Client: The target is a DUF3892 domain-containing protein from an Ignavibacteriota bacterium: MSKNTLEREVIKIERNQRGEIVTLRNQFMGWSPVAVDYAIKHIEGGLYKYFVNIQNVGKIYLTVINENDKKIIRTDPSVVSRNLLEVLPSYVS

The starting minibinder is: MILYEEIYKDKNGNEYDFRLEKIEGKNMTLYPVNVYITKDGIRGEIYFEIDEDGEVEHSSELNVINLTKKEIKKLKKKFLKKALKILKQ

Predicted starting complex, target first:
């Protein structure tokens, strides 16, 4: 079954006190919430794909990039120059 | 791939739909467990992922408002034990 269970839509994020994205959410899905560190493992392990749907842009997959020896999750930079994960509804946890 | 599926009820009227899967990626394997819990028409879900070492680093729950956090923790422990037993077969 090539079903959407292997692709996870992110519709909300959580940030820590320093403003860093630490959690991905979709309140309609049982996998939610998931720590960003785990989503990174899922993406690098080839287990799950995460994506966002952005108004007037469409579906964009998330990728993992290295910045200053730190792994960062963001919308695929080959598709969009700005990290559109940052524009999702968010709160500090 | 679904490794195990079972629907059963406990004596308190909770119905459990227990599912253990194997998901193989290019670099790793994961064994997600989804348990749907129904009582009095209210459906919730307990979710966790077992890695190749038998460890759980990610778990969550959805719509389990009729259960206390203590009850959820106890159920997760019970479901994990069940899943690990199946994986050892």
């Amino acid at each position: 079954m090539s079903k959407n269970t292997l692709e996870r839509e992110v519709i909300k994020i959580e940030r820590n006190q320093r403003g860093e994205i630490v959690t991905l959410r979709n309140q309609f899905m049982g996998w939610s919430p998931v720590a960003v560190d785990y989503a990174i493992k899922h993406i690098e392990g080839g287990l799950y794909k995460y994506f966002v749907n952005i108004q007037n842009v469409g579906k964009i997959y998330l990728t993992v990039i290295n910045e200053n020896d730190k792994k960062i999750i963001r919308t695929d930079p080959s598709v969009v120059s700005r990290n559109l994960l940052e524009v999702l509804p968010s709160y500090v946890s | 791939m679904i490794l195990y599926e079972e629907i059963y009820k406990d004596k308190n009227g909770n119905e459990y739909d227990f599912r253990l899967e194997k998901i193989e990626g290019k670099n790793m394997t994961l064994y997600p467990v989804n348990v749907y819990i129904t009582k009095d028409g209210i459906r919730g879900e307990i979710y966790f992922e077992i890695d190749e070492d038998g460890e759980v680093e990610h778990s969550s729950e959805l719509n389990v408002i009729n259960l206390t956090k203590k009850e959820i923790k106890k159920l997760k422990k019970k479901f994990l034990k069940k899943a690990l037993k199946i994986l050892k077969q």

Consultant: All structures and binding outcomes here are computed predictions, not measurements.

Client: The first trial makes binder mutations E6K, I23V, E45L and E57A. Glu6 has no steady contact, Ile23 rests on target Leu6, Glu45 grazes target Gly30, and Glu57 hydrogen-bonds to target Tyr38. True or false: these strengthen binding.

Consultant: True, predicted binding improves, making this the running best. Val23 only brushes the target, Ala57 still leans on target Tyr38, and binder Glu49 gains a hydrogen bond to that tyrosine. Shedding acidic side chains may help, but no mutation can be credited individually.

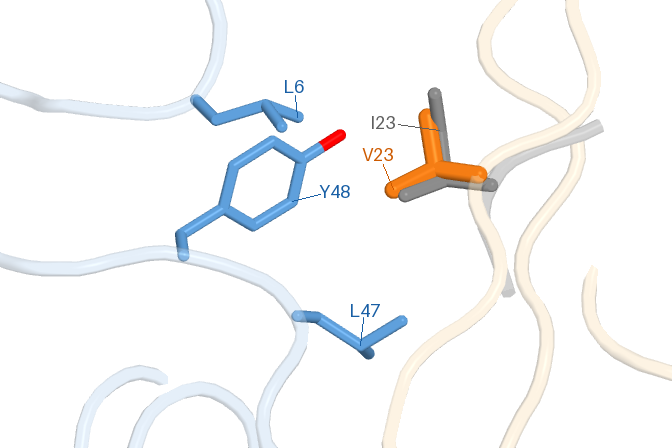
I23V near target Leu6, Leu47 and Tyr48, with the old side chain gray, the new one orange and target residues blue. Here and below, any dashes link polar atoms that lie close in one sampled model; a bond that most other predictions lack is treated as absent in the text.

Client: Binder Ser60 hydrogen-bonds to the backbone of target Gly30. Is S60A a gain-of-affinity substitution?

Consultant: No, predicted affinity is about the same, so it isn't kept. Alanine lightly touches target Gly30 through Pro33. The lost bond seems dispensable, perhaps because it scarcely repays taking a hydroxyl out of water.

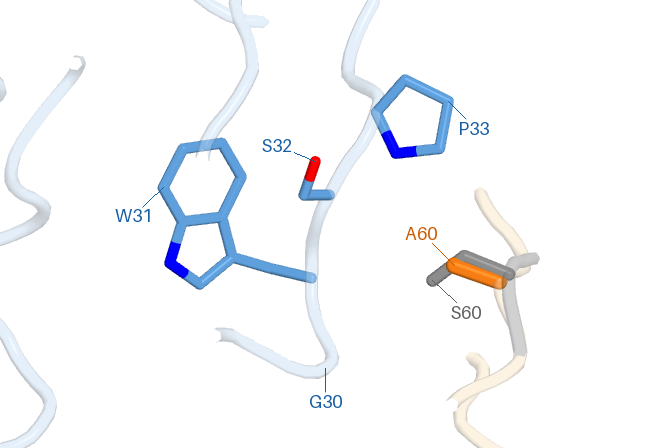
S60A beside target Gly30, Trp31, Ser32 and Pro33.

Client: Binder Gly25 skims target Gly45 through Leu47. Binder Tyr47 hydrogen-bonds to target Arg8 and covers Gly30 and Trp31, while binder His58 bonds to the backbone of target Trp31 and Pro33. Do you estimate that G25Y, Y47T and H58V strengthen, weaken or preserve binding?

Consultant: They weaken it greatly, by this estimate, leaving no reliable docking arrangement. Threonine probably lacks tyrosine's reach, valine's side chain cannot hydrogen-bond, and tyrosine may crowd the loop. Any could be responsible.

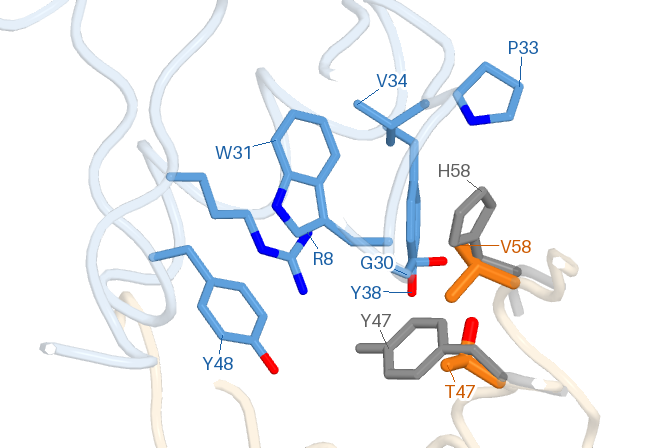
H58V and Y47T overlaid on the earlier design's pose, near target Arg8, Trp31 and Tyr38.

Client: Binder Leu45 grazes target Gly30, and binder Leu62 rests against it. What happens with L45M and L62D?

Consultant: Predicted binding deteriorates sharply, and the binder's placement becomes uncertain. A charged aspartate may be costly against this uncharged target loop, though the methionine could contribute.

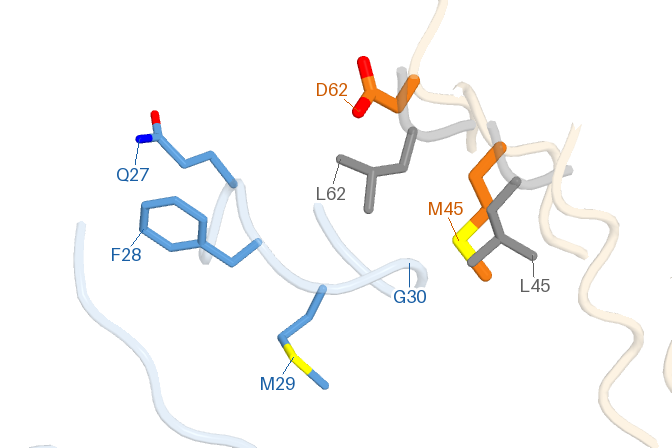
L62D and L45M beside target Gln27, Phe28, Met29 and Gly30.

Client: Where does a variant with E24D, K26Q, L30Q and H58A stand against the running best? Binder Glu24 brushes target Leu47, Leu30 presses against it, Lys26 bonds backbone to backbone with target Gly45, and His58 contacts target Trp31, Pro33, Val34 and Tyr38.

Consultant: Behind it, as predicted. Gln26 keeps the backbone bond and Gln30 adds a hydrogen bond to target Tyr38. However, Ala58 retains only Tyr38, and binder Glu49 loses its bond to target His42. Those losses plausibly outweigh the gain.

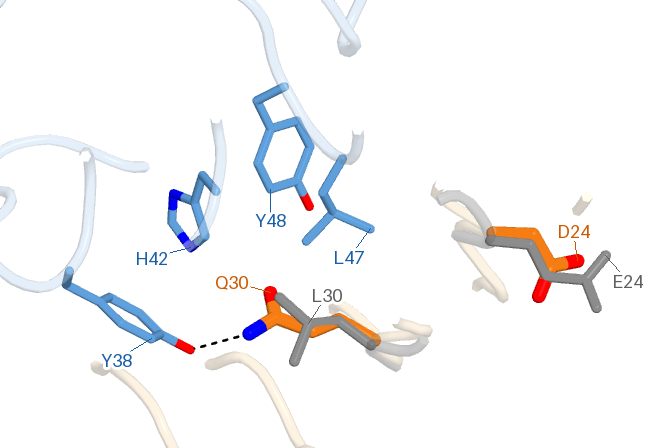
L30Q and E24D near target Tyr38, His42, Leu47 and Tyr48.

Client: Binder Pro32 grazes target Tyr48, Glu61 grazes target Ser32, and Leu45 and Leu62 meet target Gly30. True or false: P32E, L45Y, E61S and L62Y strengthen binding.

Consultant: False; predicted binding gets weaker, with no dependable placement. The tyrosines may be too bulky together around target Gly30, though the other mutations cloud that inference.

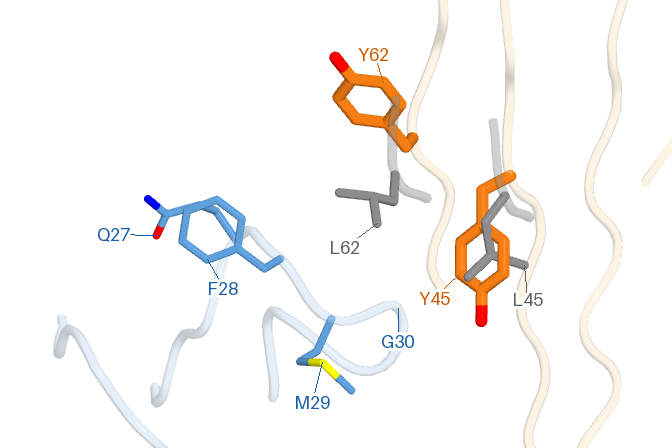
L62Y and L45Y beside target Gln27, Phe28, Met29 and Gly30.

Client: Binder Glu49 forms a salt bridge with target Arg8 and hydrogen-bonds to Tyr38 and His42. Binder Pro32 still skims target Tyr48, and His58 bonds to target backbone. Do P32W, E49V and H58F raise affinity?

Consultant: No, predicted affinity falls steeply, and no convincing complex emerges. Valine and phenylalanine cannot reproduce those polar bonds, so the added hydrophobic surface probably leaves target groups without partners. Trp32 might also clash.

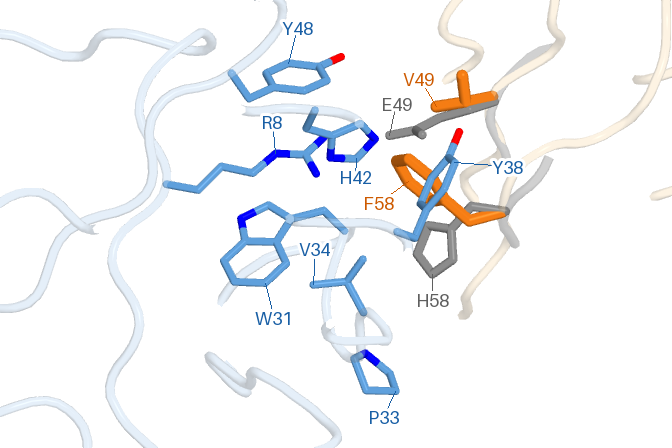
H58F and E49V overlaid on the earlier design's pose, near target Arg8, Trp31, Tyr38 and His42.

Client: Binder Glu55 has no steady contact, and Ser60 bonds to target Gly30. What is your estimate for E55K with S60A?

Consultant: They strengthen binding, by this estimate, and both join the running best. Ala60 now nestles against target Trp31, while Lys55 makes no lasting contact. Since S60A alone was neutral, the charge reversal seems to matter, by itself or in combination, perhaps through longer-range electrostatics.

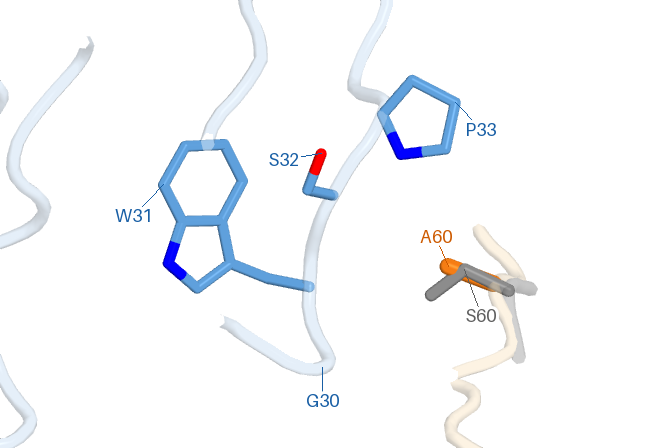
S60A beside target Gly30, Trp31, Ser32 and Pro33.

Client: Binder Met28 lies against target Gly45 and Leu47, and binder Tyr47 engages target Arg8, Gly30 and Trp31. What happens with M28R and Y47I?

Consultant: Binding probably deteriorates badly; the model finds no trustworthy arrangement. Arginine brings charge to a nonpolar patch, and isoleucine lacks tyrosine's ring and hydroxyl. Either could explain it.

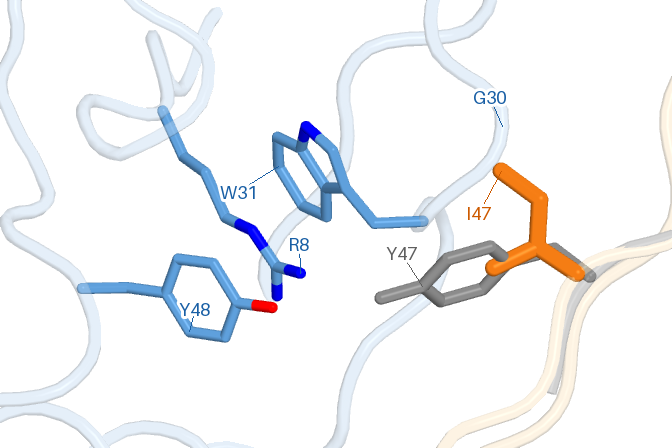
Y47I overlaid on the earlier design's pose, near target Arg8, Gly30, Trp31 and Tyr48.

Client: Binder Asn27 rests on target Gly45, Glu61 brushes target Gly30 and Ser32, and Leu62 covers Gly30. Where do N27D, E61T and L62Q leave us?

Consultant: Level with the running best in the prediction, so they aren't kept. Asp27 bonds through its backbone to target Gly45, Thr61 grazes target Ser32, and Gln62 hydrogen-bonds to the backbone of target Met29 and Ser32. Position 62 apparently can exchange nonpolar contact for neutral polar bonds.

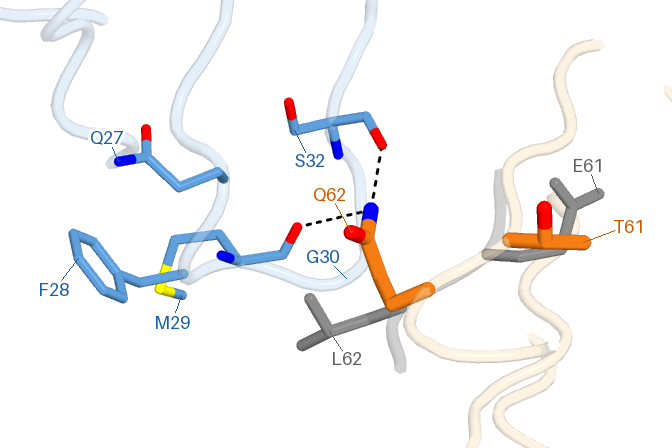
L62Q and E61T near target Phe28, Met29, Gly30 and Ser32.

Client: Binder Lys26 has its backbone bond to target Gly45, and Glu61 skims target Gly30 and Ser32. True or false: K26R and E61K strengthen binding.

Consultant: False; predicted binding gets much weaker. Yet Arg26 keeps that bond and adds another to the backbone of target Glu44, while Lys61 brushes target Ser32 and Pro33. The contacts don't explain the drop.

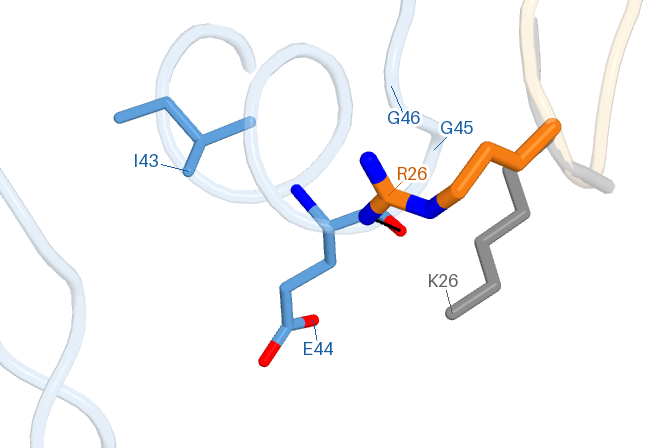
K26R near target Ile43, Glu44, Gly45 and Gly46.

Client: Binder Asn27 meets target Gly45, His58 spans target Trp31 to Tyr38, and Leu62 meets target Gly30. Do N27G, H58A and L62I raise affinity?

Consultant: No, they greatly reduce predicted affinity and leave the docking unresolved. An earlier H58A variant still docked, so a looser loop from glycine or an awkward fit of branched isoleucine may compound the histidine's loss.

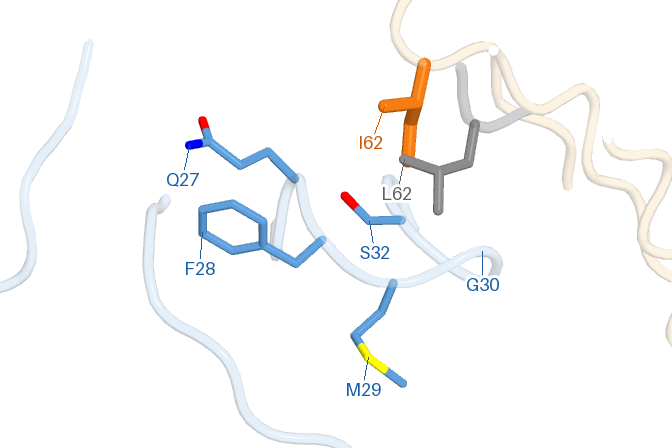
L62I near target Phe28, Met29, Gly30 and Ser32.

Client: Binder Met28 sits against target Gly45 and Leu47. Does M28V strengthen, weaken or preserve binding?

Consultant: It strengthens it, by this estimate, and is carried forward. Valine keeps those contacts, while binder Val23 settles onto target Leu47 and binder Leu30 onto target Tyr48. A shorter, less flexible side chain probably lets this nonpolar cluster close more snugly.

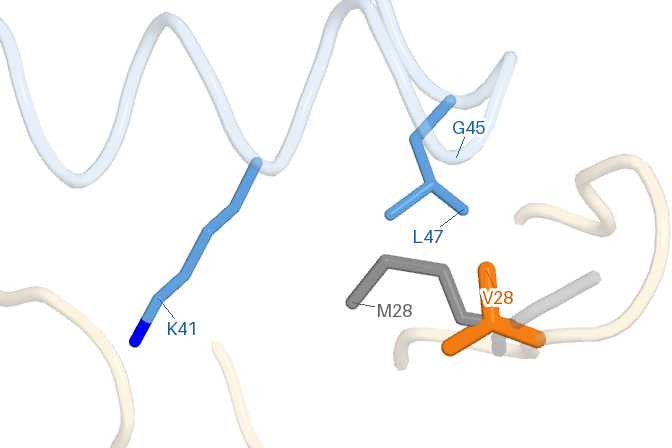
M28V near target Lys41, Gly45 and Leu47.

Client: Binder Gly25 lightly touches target Gly45, Gly46 and Leu47. What happens with G25E?

Consultant: Predicted binding deteriorates severely, with no credible placement. The loop may have no room for a side chain, or may need backbone angles that favor glycine.

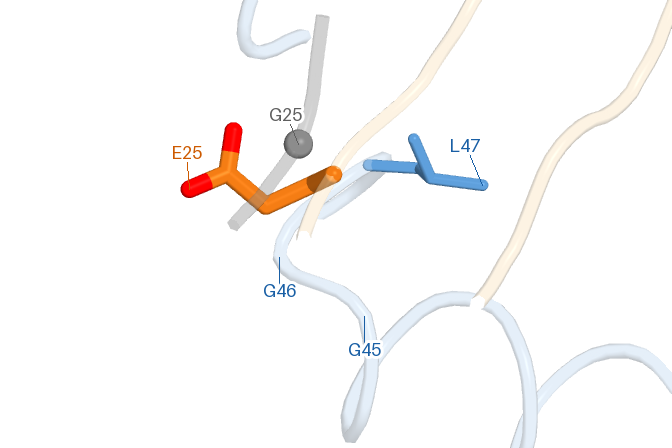
G25E beside target Gly45, Gly46 and Leu47.

Client: And where does G25W, at that same lightly touching glycine, stand against the running best?

Consultant: Far behind in the prediction, again without a reliable complex. Tryptophan is uncharged, so glutamate's charge is unlikely to be the whole problem.

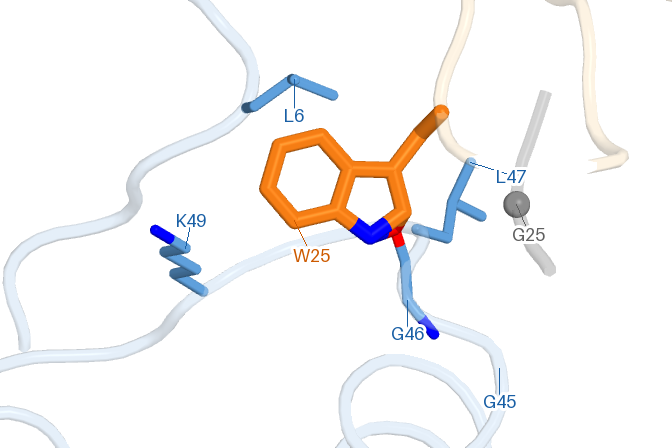
G25W near target Leu6, Gly45, Gly46, Leu47 and Lys49.

Client: Binder Tyr4 has no steady contact, Ala57 bonds through its backbone to target Tyr38, and Glu61 grazes target Gly30 and Ser32. True or false: Y4F, A57P and E61R strengthen binding.

Consultant: True, predicted binding improves, and all three are kept. Pro57 lies against target Tyr38, Phe4 stays clear, and Arg61 remains peripheral. Binder His58 loses its bond to target Pro33. Proline may stiffen the loop and suit the aromatic ring, but its share isn't isolated.

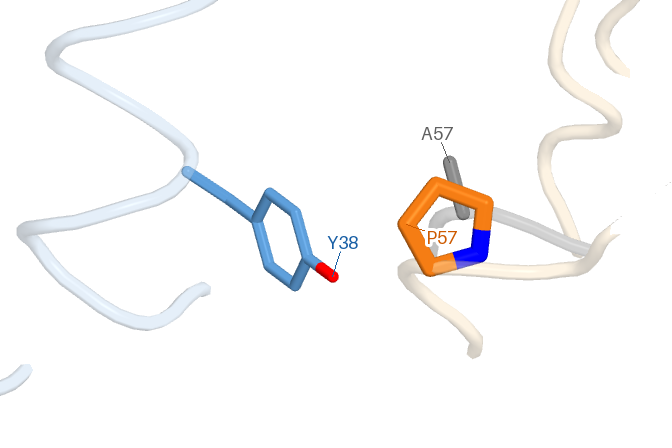
A57P beside target Tyr38.

Client: Binder Gly25 skims target Gly45 through Leu47. Is G25T a gain-of-affinity substitution?

Consultant: No, predicted affinity drops drastically, and the docking is uncertain. Even a modest neutral side chain fares poorly, suggesting a need for glycine's size or backbone freedom.

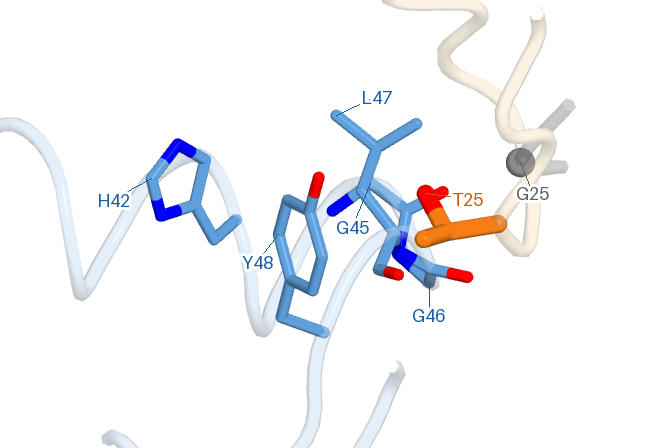
G25T overlaid on the earlier design's pose, near target Gly45, Gly46 and Leu47.

Client: Which design is best overall?

Consultant: The one combining Y4F, E6K, I23V, M28V, E45L, E55K, E57P, S60A and E61R relative to the start. It has a confidently modelled interface and far better predicted binding: MILFEKIYKDKNGNEYDFRLEKVEGKNVTLYPVNVYITKDGIRGLIYFEIDEDGKVPHSARLNVINLTKKEIKKLKKKFLKKALKILKQ

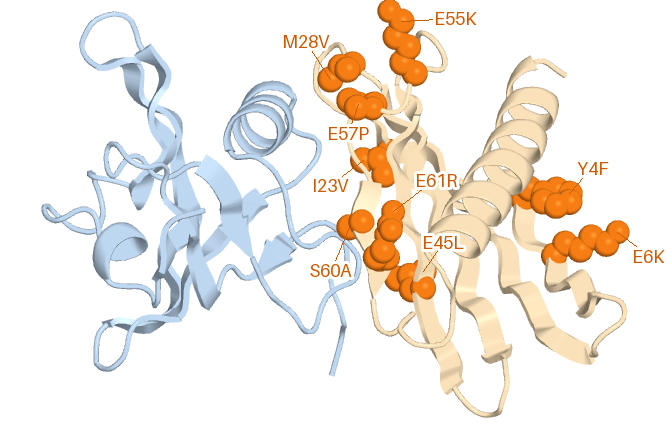
The final complex, with the target pale blue, the binder pale orange and side chains differing from the start as orange spheres.

Client: What does this target want from a binder?

Consultant: The predictions favor compact nonpolar side chains around target Leu47, supplied by binder Val23, Val28 and Leu30. Beside them, keep glycine at 25 and the backbone bond from 26 to target Gly45.

They also favor binder Tyr47 and Glu49 facing target Arg8, and His58 bonding to the backbone of target Trp31. Every variant replacing these fared worse, though always with other mutations present. Binder Pro57 suits target Tyr38, a small residue suffices at 60, and 62 accepts leucine or, in the combination tried, glutamine.

Avoid side chains at 25 and stripping out those polar anchors. More tentatively, avoid charge at 28 or 62 and bulky rings at 45 and 62 together. An extra hydrogen bond is no guarantee of better predicted binding.